Single-residue edits in a nanobody against a putative pre-16S rRNA nuclease

The target was a putative pre-16S rRNA nuclease from Mycoplasmatota, or possibly one domain of it. The site comprised helical surfaces and neighbouring loops. All structures and binding effects described here were computed, not measured.

Target sequence: MKRKLAIDLGTKRCGFAISDAFSMMAFPLENFSFNENNYDAVILKIQKILAEYSIDTFILGYPTKISGEKIAMTLNVEKFKQKLEENFDIPVVYVNENETTKKATEILINANLSRKKRKNLKDKLAAQLILEKYINRGK

Starting nanobody (VHH) sequence: EVQLVESGGGLVQPGGSLRLSCAASGGTSNKPLMGWFRQAPGKEREFVAAIILTSGSAAYADSVKGRFTISADNSKNTAYLQMNSLKPEDTAVYYCAKASNSLGIDWGQGTLVTVSS

The predicted pose of the binder on its target:
Amino acid sequence: MKRKLAIDLGTKRCGFAISDAFSMMAFPLENFSFNENNYDAVILKIQKILAEYSIDTFILGYPTKISGEKIAMTLNVEKFKQKLEENFDIPVVYVNENETTKKATEILINANLSRKKRKNLKDKLAAQLILEKYINRGK
Amino acid sequence: EVQLVESGGGLVQPGGSLRLSCAASGGTSNKPLMGWFRQAPGKEREFVAAIILTSGSAAYADSVKGRFTISADNSKNTAYLQMNSLKPEDTAVYYCAKASNSLGIDWGQGTLVTVSS
Repeated sequence: MKRKLAIDLGTKRCGFAISDAFSMMAFPLENFSFNENNYDAVILKIQKILAEYSIDTFILGYPTKISGEKIAMTLNVEKFKQKLEENFDIPVVYVNENETTKKATEILINANLSRKKRKNLKDKLAAQLILEKYINRGK
Repeated sequence: EVQLVESGGGLVQPGGSLRLSCAASGGTSNKPLMGWFRQAPGKEREFVAAIILTSGSAAYADSVKGRFTISADNSKNTAYLQMNSLKPEDTAVYYCAKASNSLGIDWGQGTLVTVSS
């Protein structure tokens, strides 16, 4: 049985979330910091995850403006998808994330957490919301 | 069918050095990611180091940073692990790992490293 791995990619931080084997629920997995734009570091981190979990799909957050217009980060994500495909034989599916980072921030503010705690949780919570959006498609 | 062959293990005194090799063969795998994991008796397998063969980018476990260096020979589809300043807690079977064409990780048979006085 295989799980889904969601990736919320930033320029120097990355959030990971993982599903159960039946893709019914999403769980936050971890935050990962790396040197700005060093996406090879994210690839190497994913190998560690694959050694622990059987993953059959990468769910990659796809950031655009609300209008749908691409931004600099959109292009970085597209290049990262190519790196994933070069390094792993695992399908990659985009999920639009122009809402999920904002929703993650709202959830953490509503939980009355300090700014420091919100920053520490935001990336993996946003990855969890991306994965939930994927899981709930067409249901 | 990628086959992974580790070599270079052995017995060494604390403070000593060893160099491990992992050659991938027996297939046409284009996946450039190779890594090293280790397992001590009675413990779970743990990450040591990994390298992307095409770029040379590498990552290390905190416990080996500054002591171990992973490198690659792209032309031979081979990764190396230079282990310096070895400690008794580095004693383990060292496994080579490579991303599989069948949605997973291919593992080598392992090579034993023993660090003892």

Residues were numbered sequentially along each chain, not by an antibody scheme. Initially, the binder's CDR1 lay against target residues Gln47, Glu85 and Asn87 to Asp89, and CDR2 against Asp40, Ile43 and Leu44. CDR3 reached target Lys2, Leu50, Ala51, Phe88 and Ile90, while the framework rested on Lys48 and Ala51. Each mutant carried one binder edit and was compared with the working design, the best obtained up to then.

The binder with p.Ala97Tyr, in CDR3, was predicted to underperform the working design. Ala97 had only grazed target Gln47, and the mutant could not be placed reliably. A large aromatic ring may not have fitted at the base of the loop.

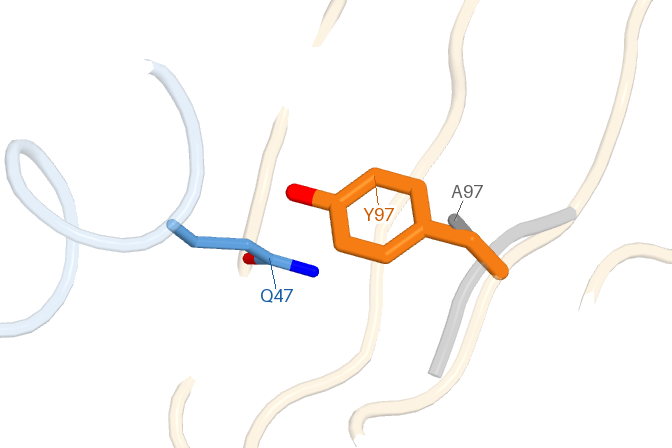
p.Ala97Tyr overlaid on the earlier pose near target Gln47, with the old side chain gray, the new one orange and target residues blue. Only one of the repeated predictions is pictured each time, with dashes for its possible hydrogen bonds; some don't hold up in repeat predictions, and the text doesn't count them.

Judged against the working design, the modelled hold of the CDR1 mutant p.Leu33Ile was far firmer. Leu33 had packed against target Gln47 and Phe88; isoleucine kept these contacts and also reached Ile43 and Leu44. Its branch at the β-carbon may have steadied the backbone or suited this largely hydrophobic patch. The mutant became the working design.

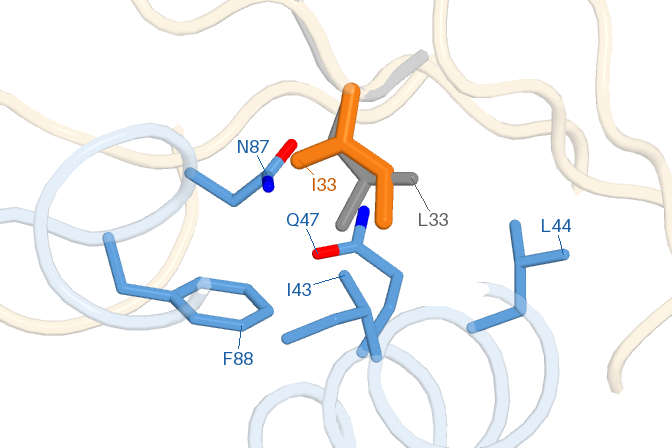
p.Leu33Ile with target Ile43, Leu44, Gln47, Asn87 and Phe88.

As a result of p.Gly104Ile, in CDR3, predicted affinity fell sharply. Gly104 had made no persistent target contact, and the mutant had no dependable binding geometry. The loop may have needed a conformation open to glycine but difficult for a branched residue.

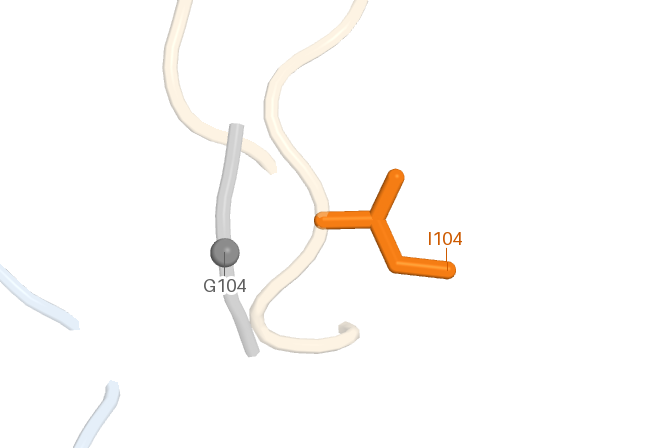
p.Gly104Ile, with no target residue near enough to be drawn.

Expected affinity for p.Ser57Pro, in CDR2, was severely compromised. Ser57 had packed against target Asp40 and hydrogen-bonded to it, whereas the mutant's placement was uncertain. Proline lacks both a hydroxyl and a backbone NH, so it probably could not replace that bond.

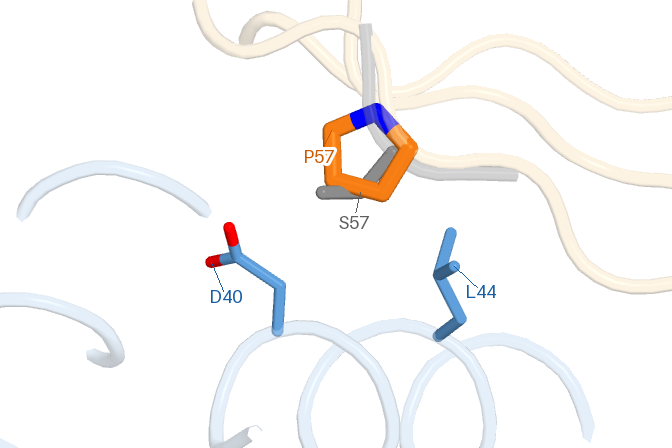
p.Ser57Pro with target Asp40 and Leu44.

The binder with p.Ser102Pro, in CDR3, was predicted to fall far short of the working design. Ser102 had brushed target Asp89, and no trustworthy arrangement emerged for the mutant. Proline's ring may have locked the loop into an unsuitable shape.

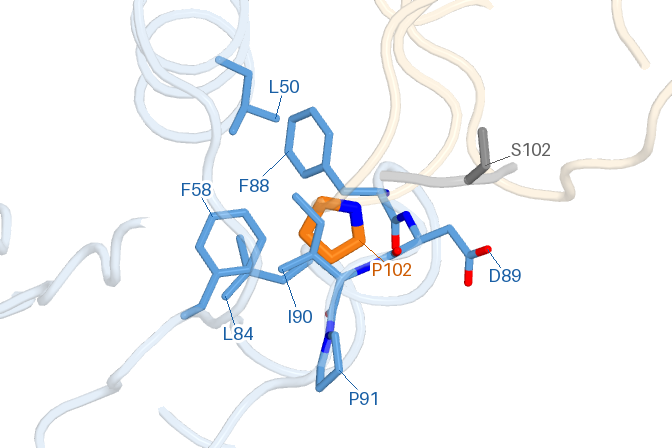
p.Ser102Pro overlaid on the earlier pose, with target Leu50, Phe58, Leu84, Phe88, Asp89, Ile90 and Pro91.

Relative to the working design, the computed grip of p.Ser57Asp was much looser. The edit replaced the CDR2 serine bonded to target Asp40, and the mutant's position on the target remained unresolved. Repulsion between carboxylates was plausible, and aspartate, like proline, removed the hydroxyl donor.

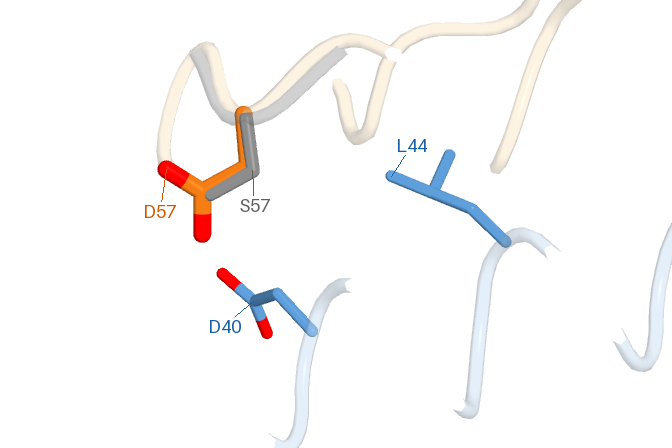
p.Ser57Asp overlaid on the earlier pose, with target Asp40 and Leu44.

With p.Pro32Asn, in CDR1, predicted affinity decreased greatly. Pro32 had packed against target Asn87, but asparagine only skimmed Glu86 and Asn87. Binder Lys31 also lost its hydrogen bond to the backbone of target Glu85, and binder Ile33 lost contact with target Leu44. These changes suggested that the rigid proline had positioned its neighbours.

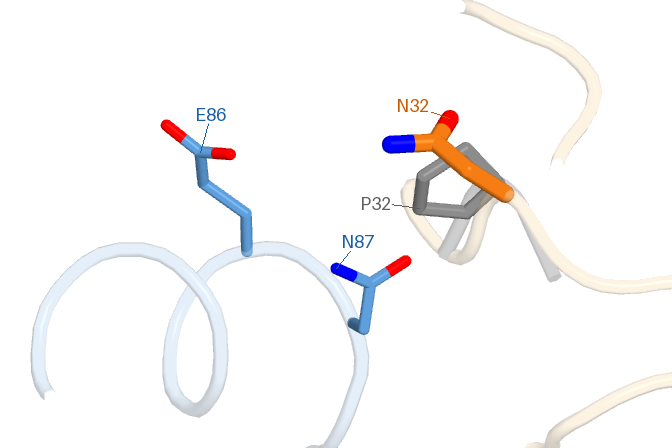
p.Pro32Asn with target Glu86 and Asn87.

Modelled affinity for p.Leu103His, in CDR3, was compromised. Leu103 had packed against target Ile90. Histidine retained that contact, added packing against Asp56 and hydrogen-bonded to the backbone of Asp89. The added contacts did not explain the decline, although burying a polar ring beside isoleucine may have been costly.

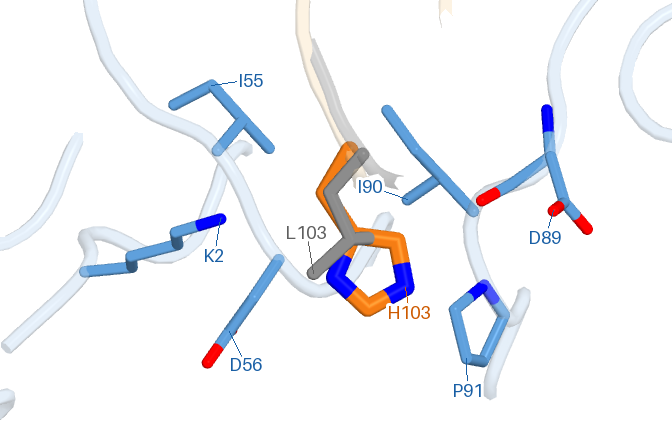
p.Leu103His with target Lys2, Ile55, Asp56, Asp89, Ile90 and Pro91.

The binder with p.Ser102Gly was predicted to outbind the working design. Where serine had scarcely met target Asp89, glycine hydrogen-bonded to it through its own backbone. Binder Lys31 gained a salt bridge to the same aspartate, and binder Leu103 gained packing against target Lys2. Glycine probably let CDR3 settle closer, a freedom that proline would have denied. This edit joined p.Leu33Ile in the working design.

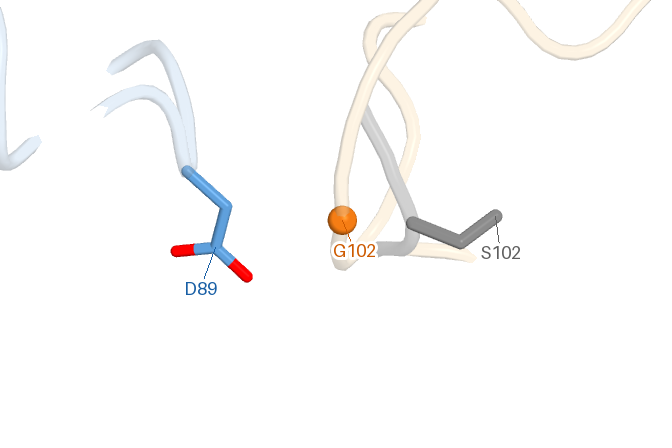
p.Ser102Gly with target Asp89.

Compared with the updated working design, the predicted hold of the CDR3 mutant p.Ala99Gly was looser. The methyl group of Ala99 had rested on target Phe88, whereas glycine made only glancing contact with Asn87. Binder Ile105 gained packing against target Ala51, apparently too little to compensate.

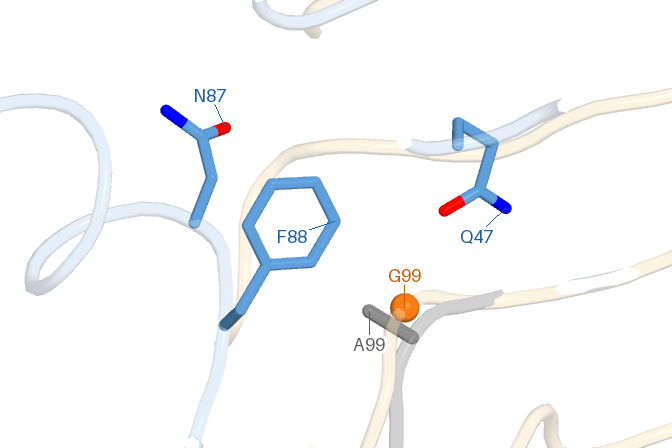
p.Ala99Gly with target Gln47, Asn87 and Phe88.

Following p.Ile33Thr, computed affinity held roughly steady. Isoleucine had packed against target Ile43, Leu44, Gln47 and Phe88, but threonine retained only Gln47. Because threonine is also β-branched, that shape may have mattered more than the extent of hydrophobic contact. The working design kept Ile33.

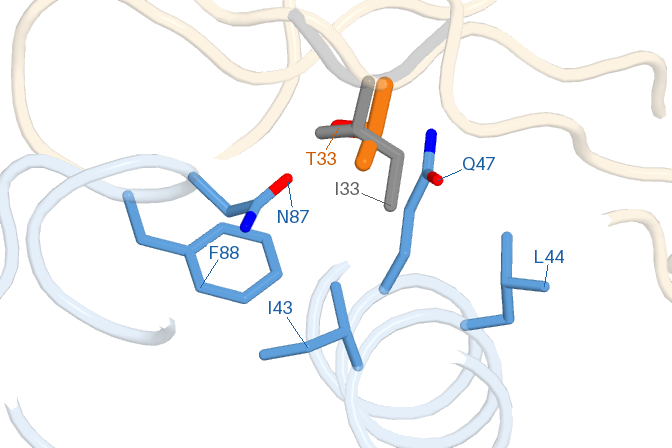
p.Ile33Thr with target Ile43, Leu44, Gln47, Asn87 and Phe88.

Predicted affinity for p.Lys98His, in CDR3, was heavily compromised. Lys98 had lightly touched target Gln47, and histidine had no lasting target contact. So small a contact change did not account for the result; the lysine may have supported the loop or contributed useful charge.

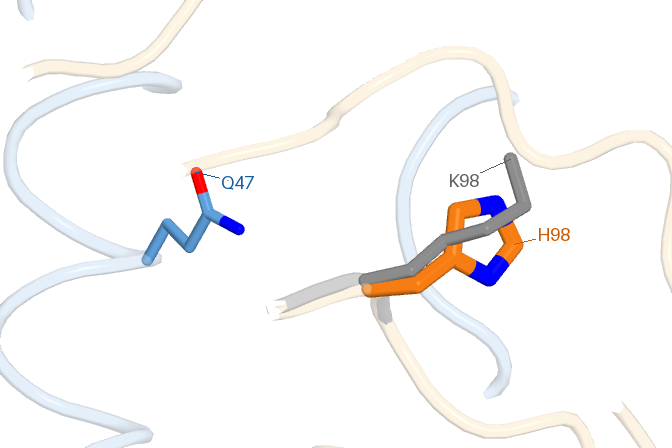
p.Lys98His with target Gln47.

The binder with p.Pro32Gln was expected to underperform the working design by a wide margin. Proline's packing against target Asn87 gave way to faint contact with Glu86 and Asn87. Binder Ile33 gained target Asn87 but lost Leu44, binder Lys31 lost its bond to the target Glu85 backbone, and binder Ala99 left target Phe88. The resemblance to the asparagine mutant again suggested that proline organised CDR1.

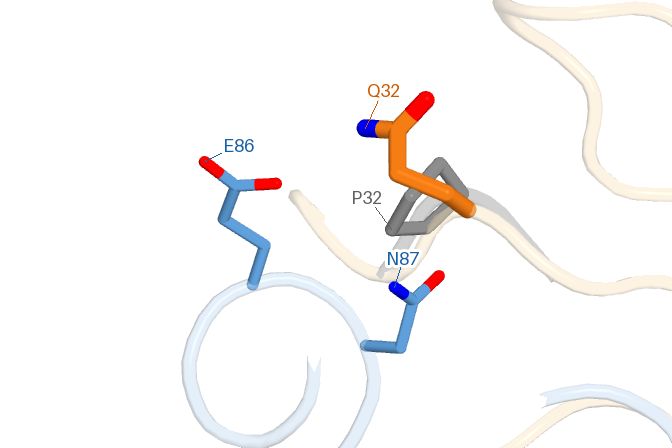
p.Pro32Gln with target Glu86 and Asn87.

Set against the working design, the modelled hold of p.Ile33Met was far looser. Methionine packed against target Ile43, Leu44, Gln47 and Phe88, as isoleucine had, so the contacts offered no explanation. Like leucine, however, it lacks the β-branch shared by isoleucine and threonine, which was consistent with a preference for that shape.

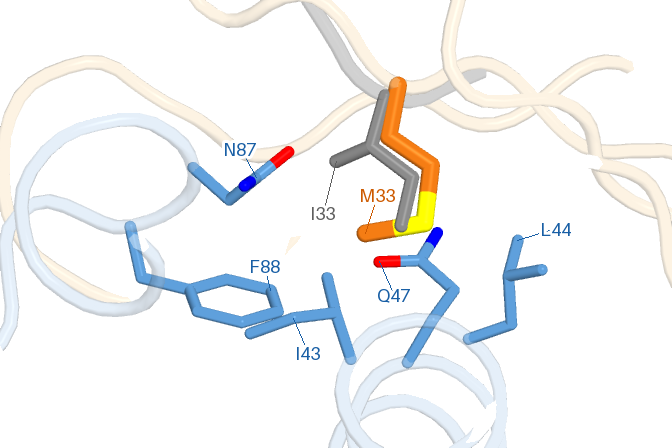
p.Ile33Met with target Ile43, Leu44, Gln47, Asn87 and Phe88.

As a result of p.Asn101His, in CDR3, predicted affinity dropped steeply. Asn101 had made marginal contact with target Asp89, and histidine formed a hydrogen bond to it. However, binder Lys31 lost its salt bridge to Asp89, and binder Ala99 lost its packing against target Phe88. The ring may have competed for the aspartate and displaced the loop.

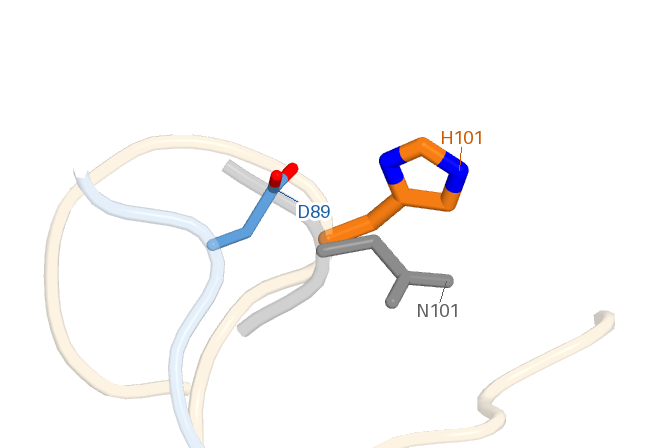
p.Asn101His with target Asp89.

The best design overall carried p.Leu33Ile and p.Ser102Gly. It was predicted to bind far better than the starting nanobody, with moderate confidence in the modelled interface.

Final sequence: EVQLVESGGGLVQPGGSLRLSCAASGGTSNKPIMGWFRQAPGKEREFVAAIILTSGSAAYADSVKGRFTISADNSKNTAYLQMNSLKPEDTAVYYCAKASNGLGIDWGQGTLVTVSS

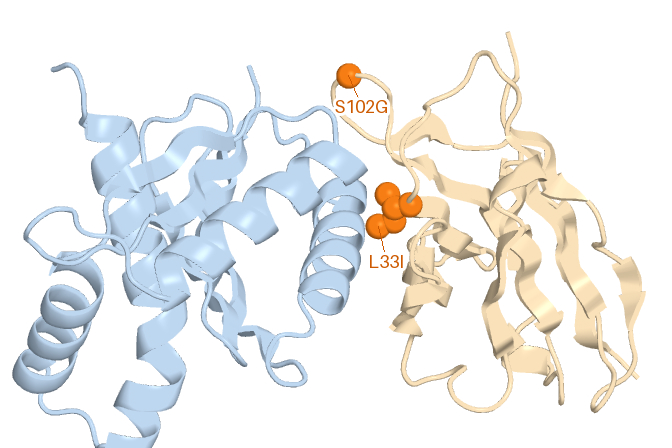
The final complex, with the target pale blue, the binder pale orange and side chains that differ from the start as orange spheres.

The predictions favored a β-branched residue at binder position 33, facing target Ile43, Leu44, Gln47 and Phe88, with threonine doing about as well as isoleucine. Around target residues 85 to 90, they favored rigid Pro32, the small methyl group of Ala99, flexible Gly102 and aliphatic Leu103, with binder Lys31 free to pair with target Asp89. Opposite target Asp40, they favored the hydrogen-bonding serine at binder position 57. Binder Phe37, Phe47, Ile52, Ser55, Ala59, Ile105 and Trp107 also carried the interface, but were not varied.

The predictions disfavored proline or aspartate at binder position 57, proline at 102, amide side chains at 32, leucine or methionine at 33, and glycine at 99. They also disfavored bulk in place of Ala97 or Gly104, and histidine at 98, 101 or 103, even where it added a hydrogen bond. Overall, they favored side chains that appeared to preserve loop shape over those that merely added contacts.